The target is a putative pterin-4-alpha-carbinolamine dehydratase from Dechloromonas aromatica. Its site combines a largely hydrophobic helical face, bordered by charged residues, with the exposed edge of a strand.

Target sequence: MATSCNLADRQCTPCEGGIAPLENSVAAVMLDTLPGWTLDGQRLDKTYVFRNHYEAMAFVNAIAWVSHRENHHPELIVGYKDVRVRYWTHAIGGLSENDFICAAKLEKLLEI

Starting design, a 63-residue minibinder: DGPLIVIPLSKEESQRRFEQLLRIAAGDEALFRALYPDLSDEERREAMEFFRRLAKKVLEMFQ

The binder pairs a short strand with the backbone of target Leu76 and Val78. Its first helix lies against target Val60 to His68, and its third runs from target Tyr54 past Ala58 and Leu109 to Trp65. Each step changes the current lead, initially the starting design. All structures and outcomes are computed, and statements about affinity reflect the quality of a predicted interface, untested by experiment.

## Step 1: Positions 50, 58 and 62

Phe50Arg + Val58Trp + Phe62Arg alters the third helix. Binder Phe50 rests on target Glu55, Ala58 and Ile112, Val58 on target Ala62, Trp65 and Leu109, and Phe62 on target Trp65, Val66, Arg69, Glu70 and Lys105.

Predicted affinity decreases sharply. Arg50 forms a salt bridge with target Glu55 but sits near the like-charged Arg51. Trp58 adds target Ala58 and Phe59, while Arg62 keeps only Trp65. Repulsion and crowding are both plausible, and their effects cannot be separated.

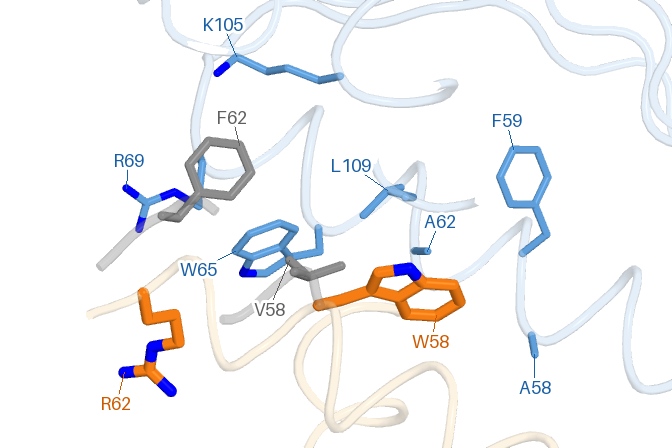
Val58Trp and Phe62Arg near target Ala62, Trp65, Arg69 and Leu109, with old side chains gray, new ones orange and target residues blue. Only one of the repeated predictions is pictured each time, with dashes for its possible hydrogen bonds; the text follows the consensus of the predictions, so the two can differ.

## Step 2: Positions 18, 53 and 62

Next comes Phe18Met + Arg53Phe + Phe62Gly. In the first helix, Phe18 contacts target Trp65 and His68. In the third, Arg53 meets target Ile112 and Phe62 covers the patch around Trp65.

Predicted affinity increases, and this variant becomes the current lead. Met18 keeps both partners, Phe53 only grazes target Leu109 and Glu111, and Gly62 retains just a backbone hydrogen bond to target Arg69. Binder Lys57 gains a hydrogen bond to the backbone of target Glu111. Flexible methionine may fit better, but with so much packing lost, the contacts do not readily explain the gain.

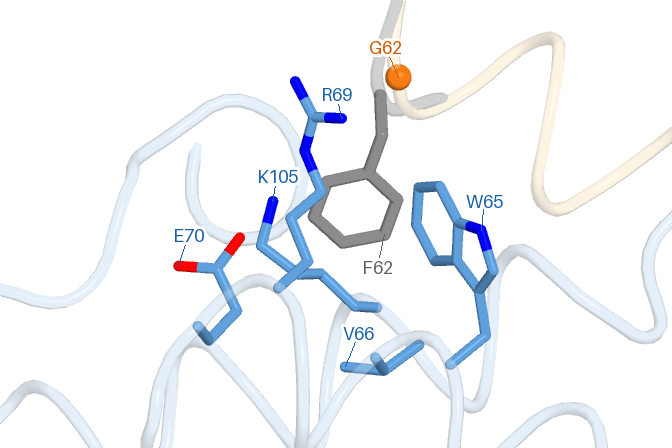
Phe62Gly beside target Trp65, Val66, Arg69, Glu70 and Lys105.

## Step 3: Positions 11, 15 and 51

Lys11Ala + Gln15Ala + Phe51Asn replaces two first-helix residues that brush target His68 and a third-helix ring that covers target Ala58.

The result is a decrease in predicted affinity. Both alanines remain peripheral, and Asn51 scarcely reaches Ala58. Losing hydrophobic cover there is a likely cause, although that change is not tested alone.

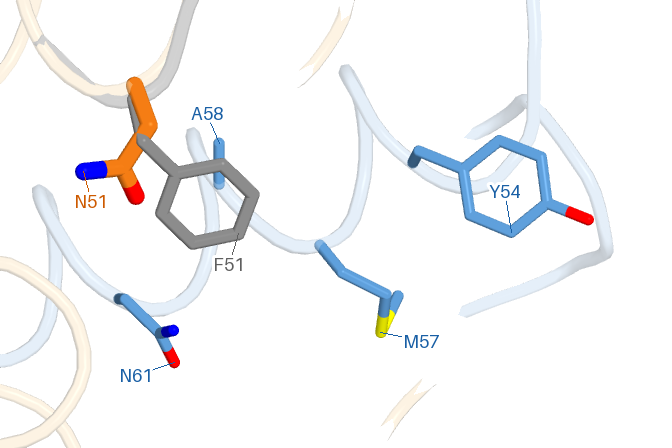
Phe51Asn among target Tyr54, Met57, Ala58 and Asn61.

## Step 4: Position 5

Ile5Tyr changes a strand residue whose backbone pairs with target Val78.

Predicted affinity is essentially unchanged, so the current lead stays. Tyr5 keeps the hydrogen bond and adds packing against Val78. Backbone pairing seems to matter more here than the side chain.

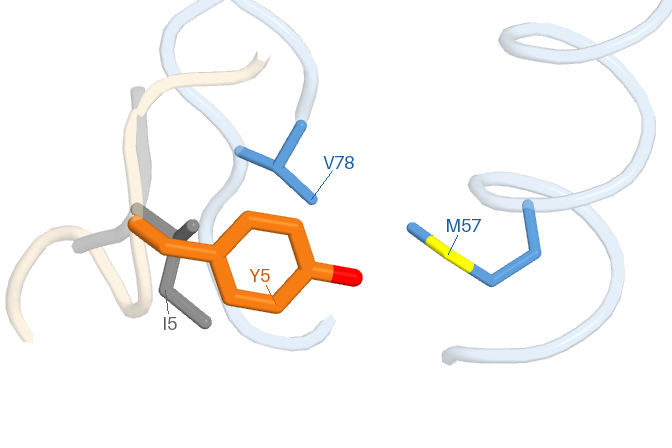
Ile5Tyr next to target Met57 and Val78.

## Step 5: Positions 5, 17 and 57

Ile5Arg + Arg17Asn + Lys57Arg combines that strand position with two helical ones. Arg17 lies against target Val60, Asn61 and Ala64 and hydrogen-bonds to Asn61. Lys57 contacts target Leu109 and the backbone of Glu111.

A large decrease in predicted affinity follows. Arg5 preserves the strand pairing, and Arg57 adds a hydrogen bond to the backbone of target Lys108. Asn17 loses both Val60 and the bond to Asn61, suggesting that its shorter reach contributes.

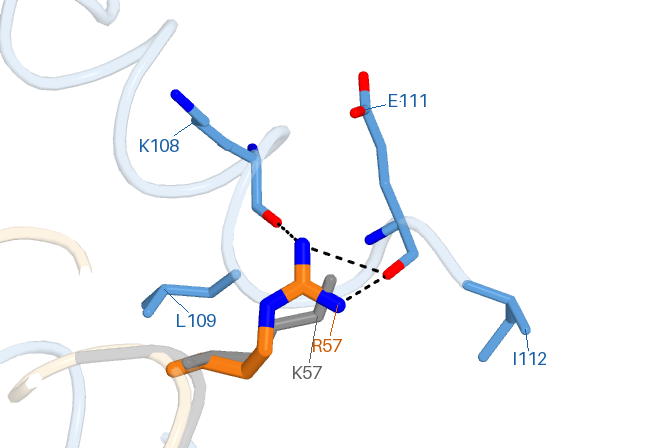
Lys57Arg with target Lys108, Leu109, Glu111 and Ile112.

## Step 6: Position 15

Gln15Lys places a positive charge where glutamine makes only glancing contact with target His68.

Predicted affinity holds about level, and the change is not kept. Lys15 settles against His68, but a contact at the rim may be worth little.

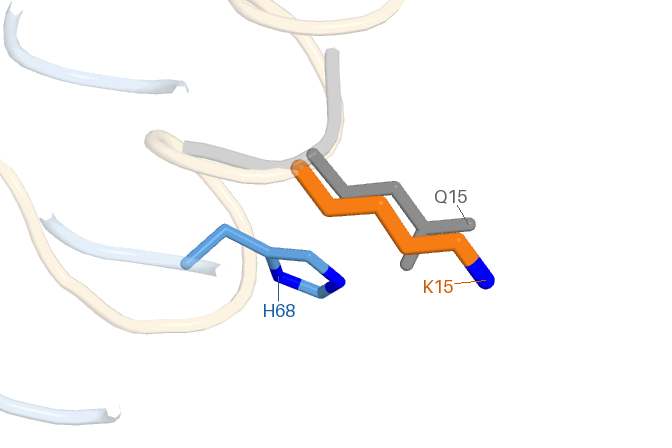
Gln15Lys beside target His68.

## Step 7: Positions 50, 51 and 54

Phe50His + Phe51Ile + Leu54Val changes three third-helix residues surrounding target Ala58. Binder Phe50 also touches the target's own Phe50 and Glu55, while Leu54 reaches target Phe59, Ala62 and Leu109.

Predicted affinity decreases greatly. The binder can no longer be placed reliably, so its new contacts are unknown. Smaller or more polar side chains probably underfill this hydrophobic patch, and beta-branched isoleucine and valine may also weaken the helix.

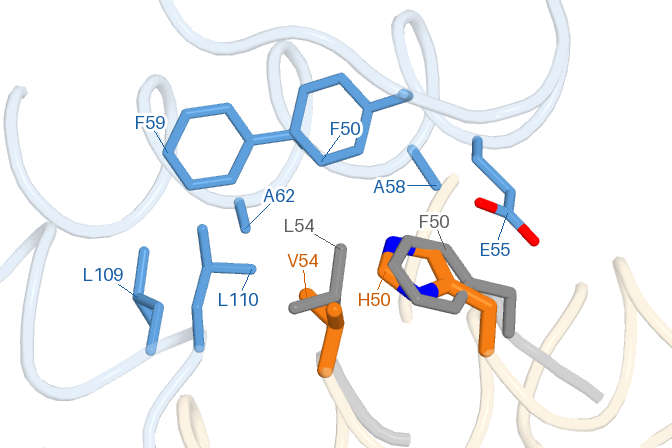
Leu54Val and Phe50His with target Phe50, Glu55, Ala58, Phe59 and Leu109.

## Step 8: Positions 17, 51 and 57

Arg17Asn + Phe51His + Lys57Arg replaces residues that contact target Val60, Asn61 and Ala64 (Arg17), Ala58 (Phe51), and Leu109 and Glu111 (Lys57).

Here predicted affinity decreases steeply. His51 still meets Ala58, and Arg57 bonds to the target backbone at Lys108, Leu109 and Glu111. Asn17 again loses Val60 and the Asn61 hydrogen bond. The parallel with step 5 implicates the two shared changes without separating them.

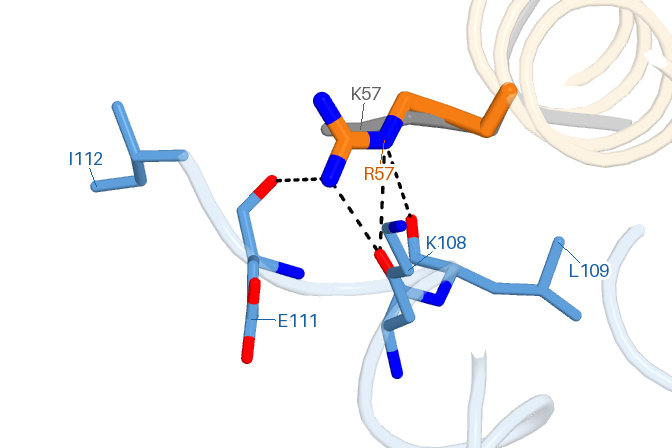
Lys57Arg near target Lys108, Leu109, Glu111 and Ile112.

## Step 9: Position 17

Arg17His alone replaces the arginine that spans target Val60, Asn61 and Ala64.

Predicted affinity decreases. His17 still hydrogen-bonds to Asn61 and touches Ala64, but like asparagine it misses Val60. Arginine's long aliphatic stem therefore appears useful alongside its polar tip.

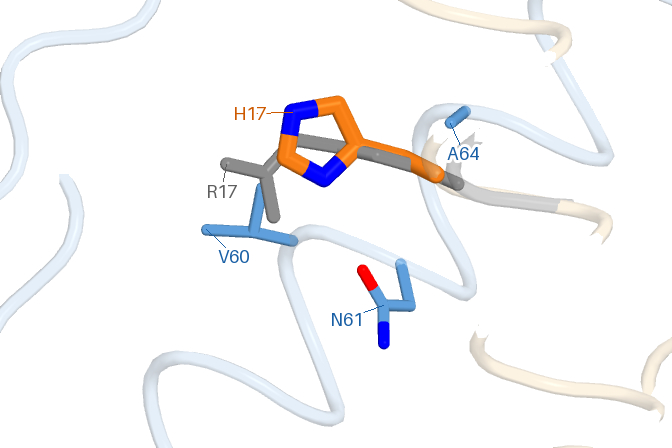
Arg17His against target Val60, Asn61 and Ala64.

## Step 10: Positions 5, 39 and 53

Ile5Arg + Leu39Ala + Phe53Arg spans three regions. Ile5 pairs with target Val78, loop residue Leu39 leans on target Tyr54, and Phe53 skims target Leu109 and Glu111.

An increase in predicted affinity makes this the current lead. Arg5 keeps the pairing, Ala39 adds a backbone hydrogen bond to Tyr54, and the restored Arg53 regains target Ile112. Binder Phe32 also reaches Tyr54, and binder Gln20 bonds to target Asn61. A smaller residue may let the loop sit closer, though no single change can be credited.

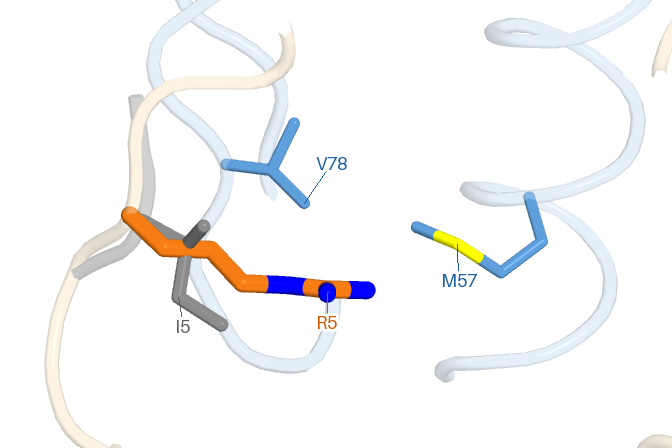
Ile5Arg next to target Met57 and Val78.

## Step 11: Position 15

Gln15Arg replaces a glutamine that, in the current lead, rests against target His68.

There is no appreciable shift in predicted affinity, and glutamine stays. Arg15 makes no consistent target contact, further suggesting that this position contributes little.

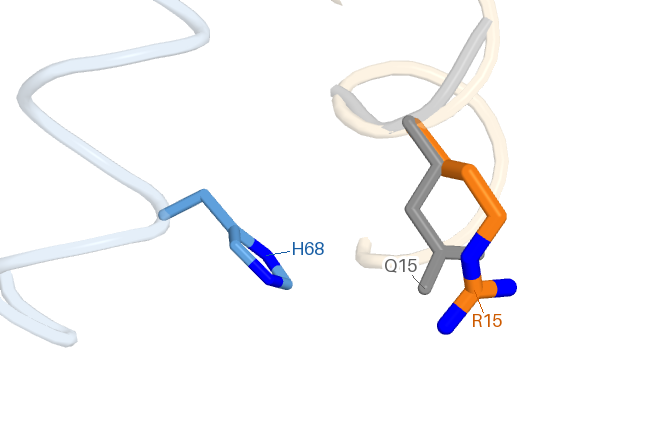
Gln15Arg with target His68.

## Step 12: Position 62

Gly62Phe restores the starting ring where glycine offers only a backbone hydrogen bond to target Arg69.

Predicted affinity increases slightly, and the change is carried forward. Phe62 lacks that bond but covers target Trp65, Val66, Arg69 and Glu70. The added burial probably helps, and it suggests that step 2 gains despite its glycine.

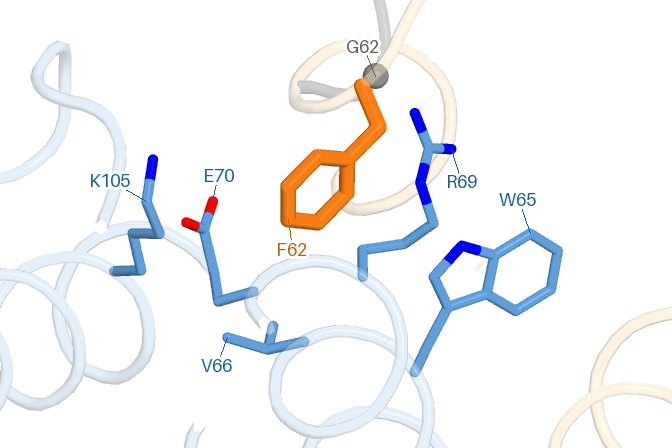
Gly62Phe beside target Trp65, Val66, Arg69, Glu70 and Lys105.

## Step 13: Position 7

Ile7Leu alters a strand residue that pairs with the backbone of target Leu76 and touches Val78.

Predicted affinity stays about the same, leaving the current lead in place. Leu7 makes both contacts, so either hydrophobic shape seems to fit.

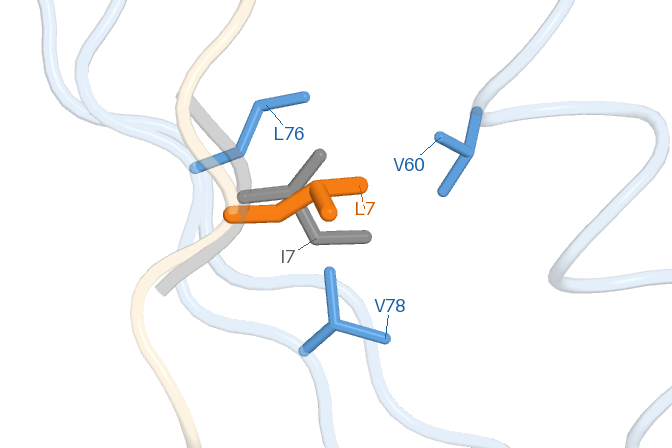
Ile7Leu among target Val60, Leu76 and Val78.

## Step 14: Positions 5, 20 and 22

Arg5Thr + Gln20Thr + Leu22Met changes the strand and first helix. Arg5 pairs with target Val78, Gln20 hydrogen-bonds to target Asn61, and Leu22 contacts target Trp65.

With predicted affinity little altered, these changes are not kept. Thr5 and Met22 preserve their contacts, while Thr20 hardly reaches Asn61. That hydrogen bond may be dispensable, or offset by small gains elsewhere.

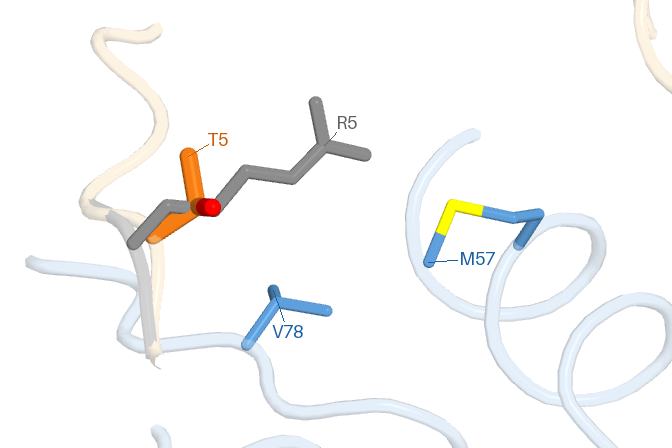
Arg5Thr next to target Met57 and Val78.

## The resulting design and what the target favors

The best design is that of step 12, with predicted affinity far above the start. Positions 53 and 62 have reverted, leaving Ile5Arg + Phe18Met + Leu39Ala as the net changes, none of them tested alone.

Final sequence: DGPLRVIPLSKEESQRRMEQLLRIAAGDEALFRALYPDASDEERREAMEFFRRLAKKVLEMFQ

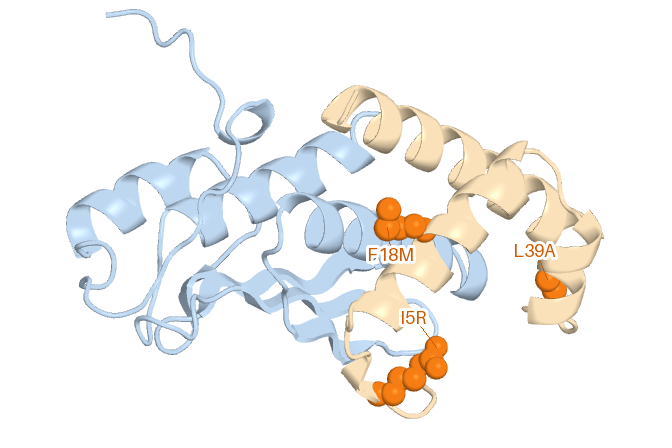
The final complex, with the target pale blue, the binder pale orange and side chains that differ from the start as orange spheres.

The predictions favor a broad hydrophobic face: binder Phe50, Phe51 and Leu54 around target Ala58, and binder Met18, Leu22, Val58 and Phe62 around target Trp65. They also favor a long arginine at binder position 17, reaching target Val60 and Asn61. The best variants have a small Ala39 beside target Tyr54, with Arg53 and Lys57 at the target's C-terminus.

Strand pairing with target Leu76 and Val78 tolerates varied side chains at binder position 5 and either isoleucine or leucine at 7. Position 15 is also permissive. The predictions disfavor shortening Arg17, as well as combinations that put smaller or polar residues at 50, 51 and 54, or charge and extra bulk into the third helix's hydrophobic face. Extra hydrogen bonds at the rim are not predicted to compensate for lost central contacts.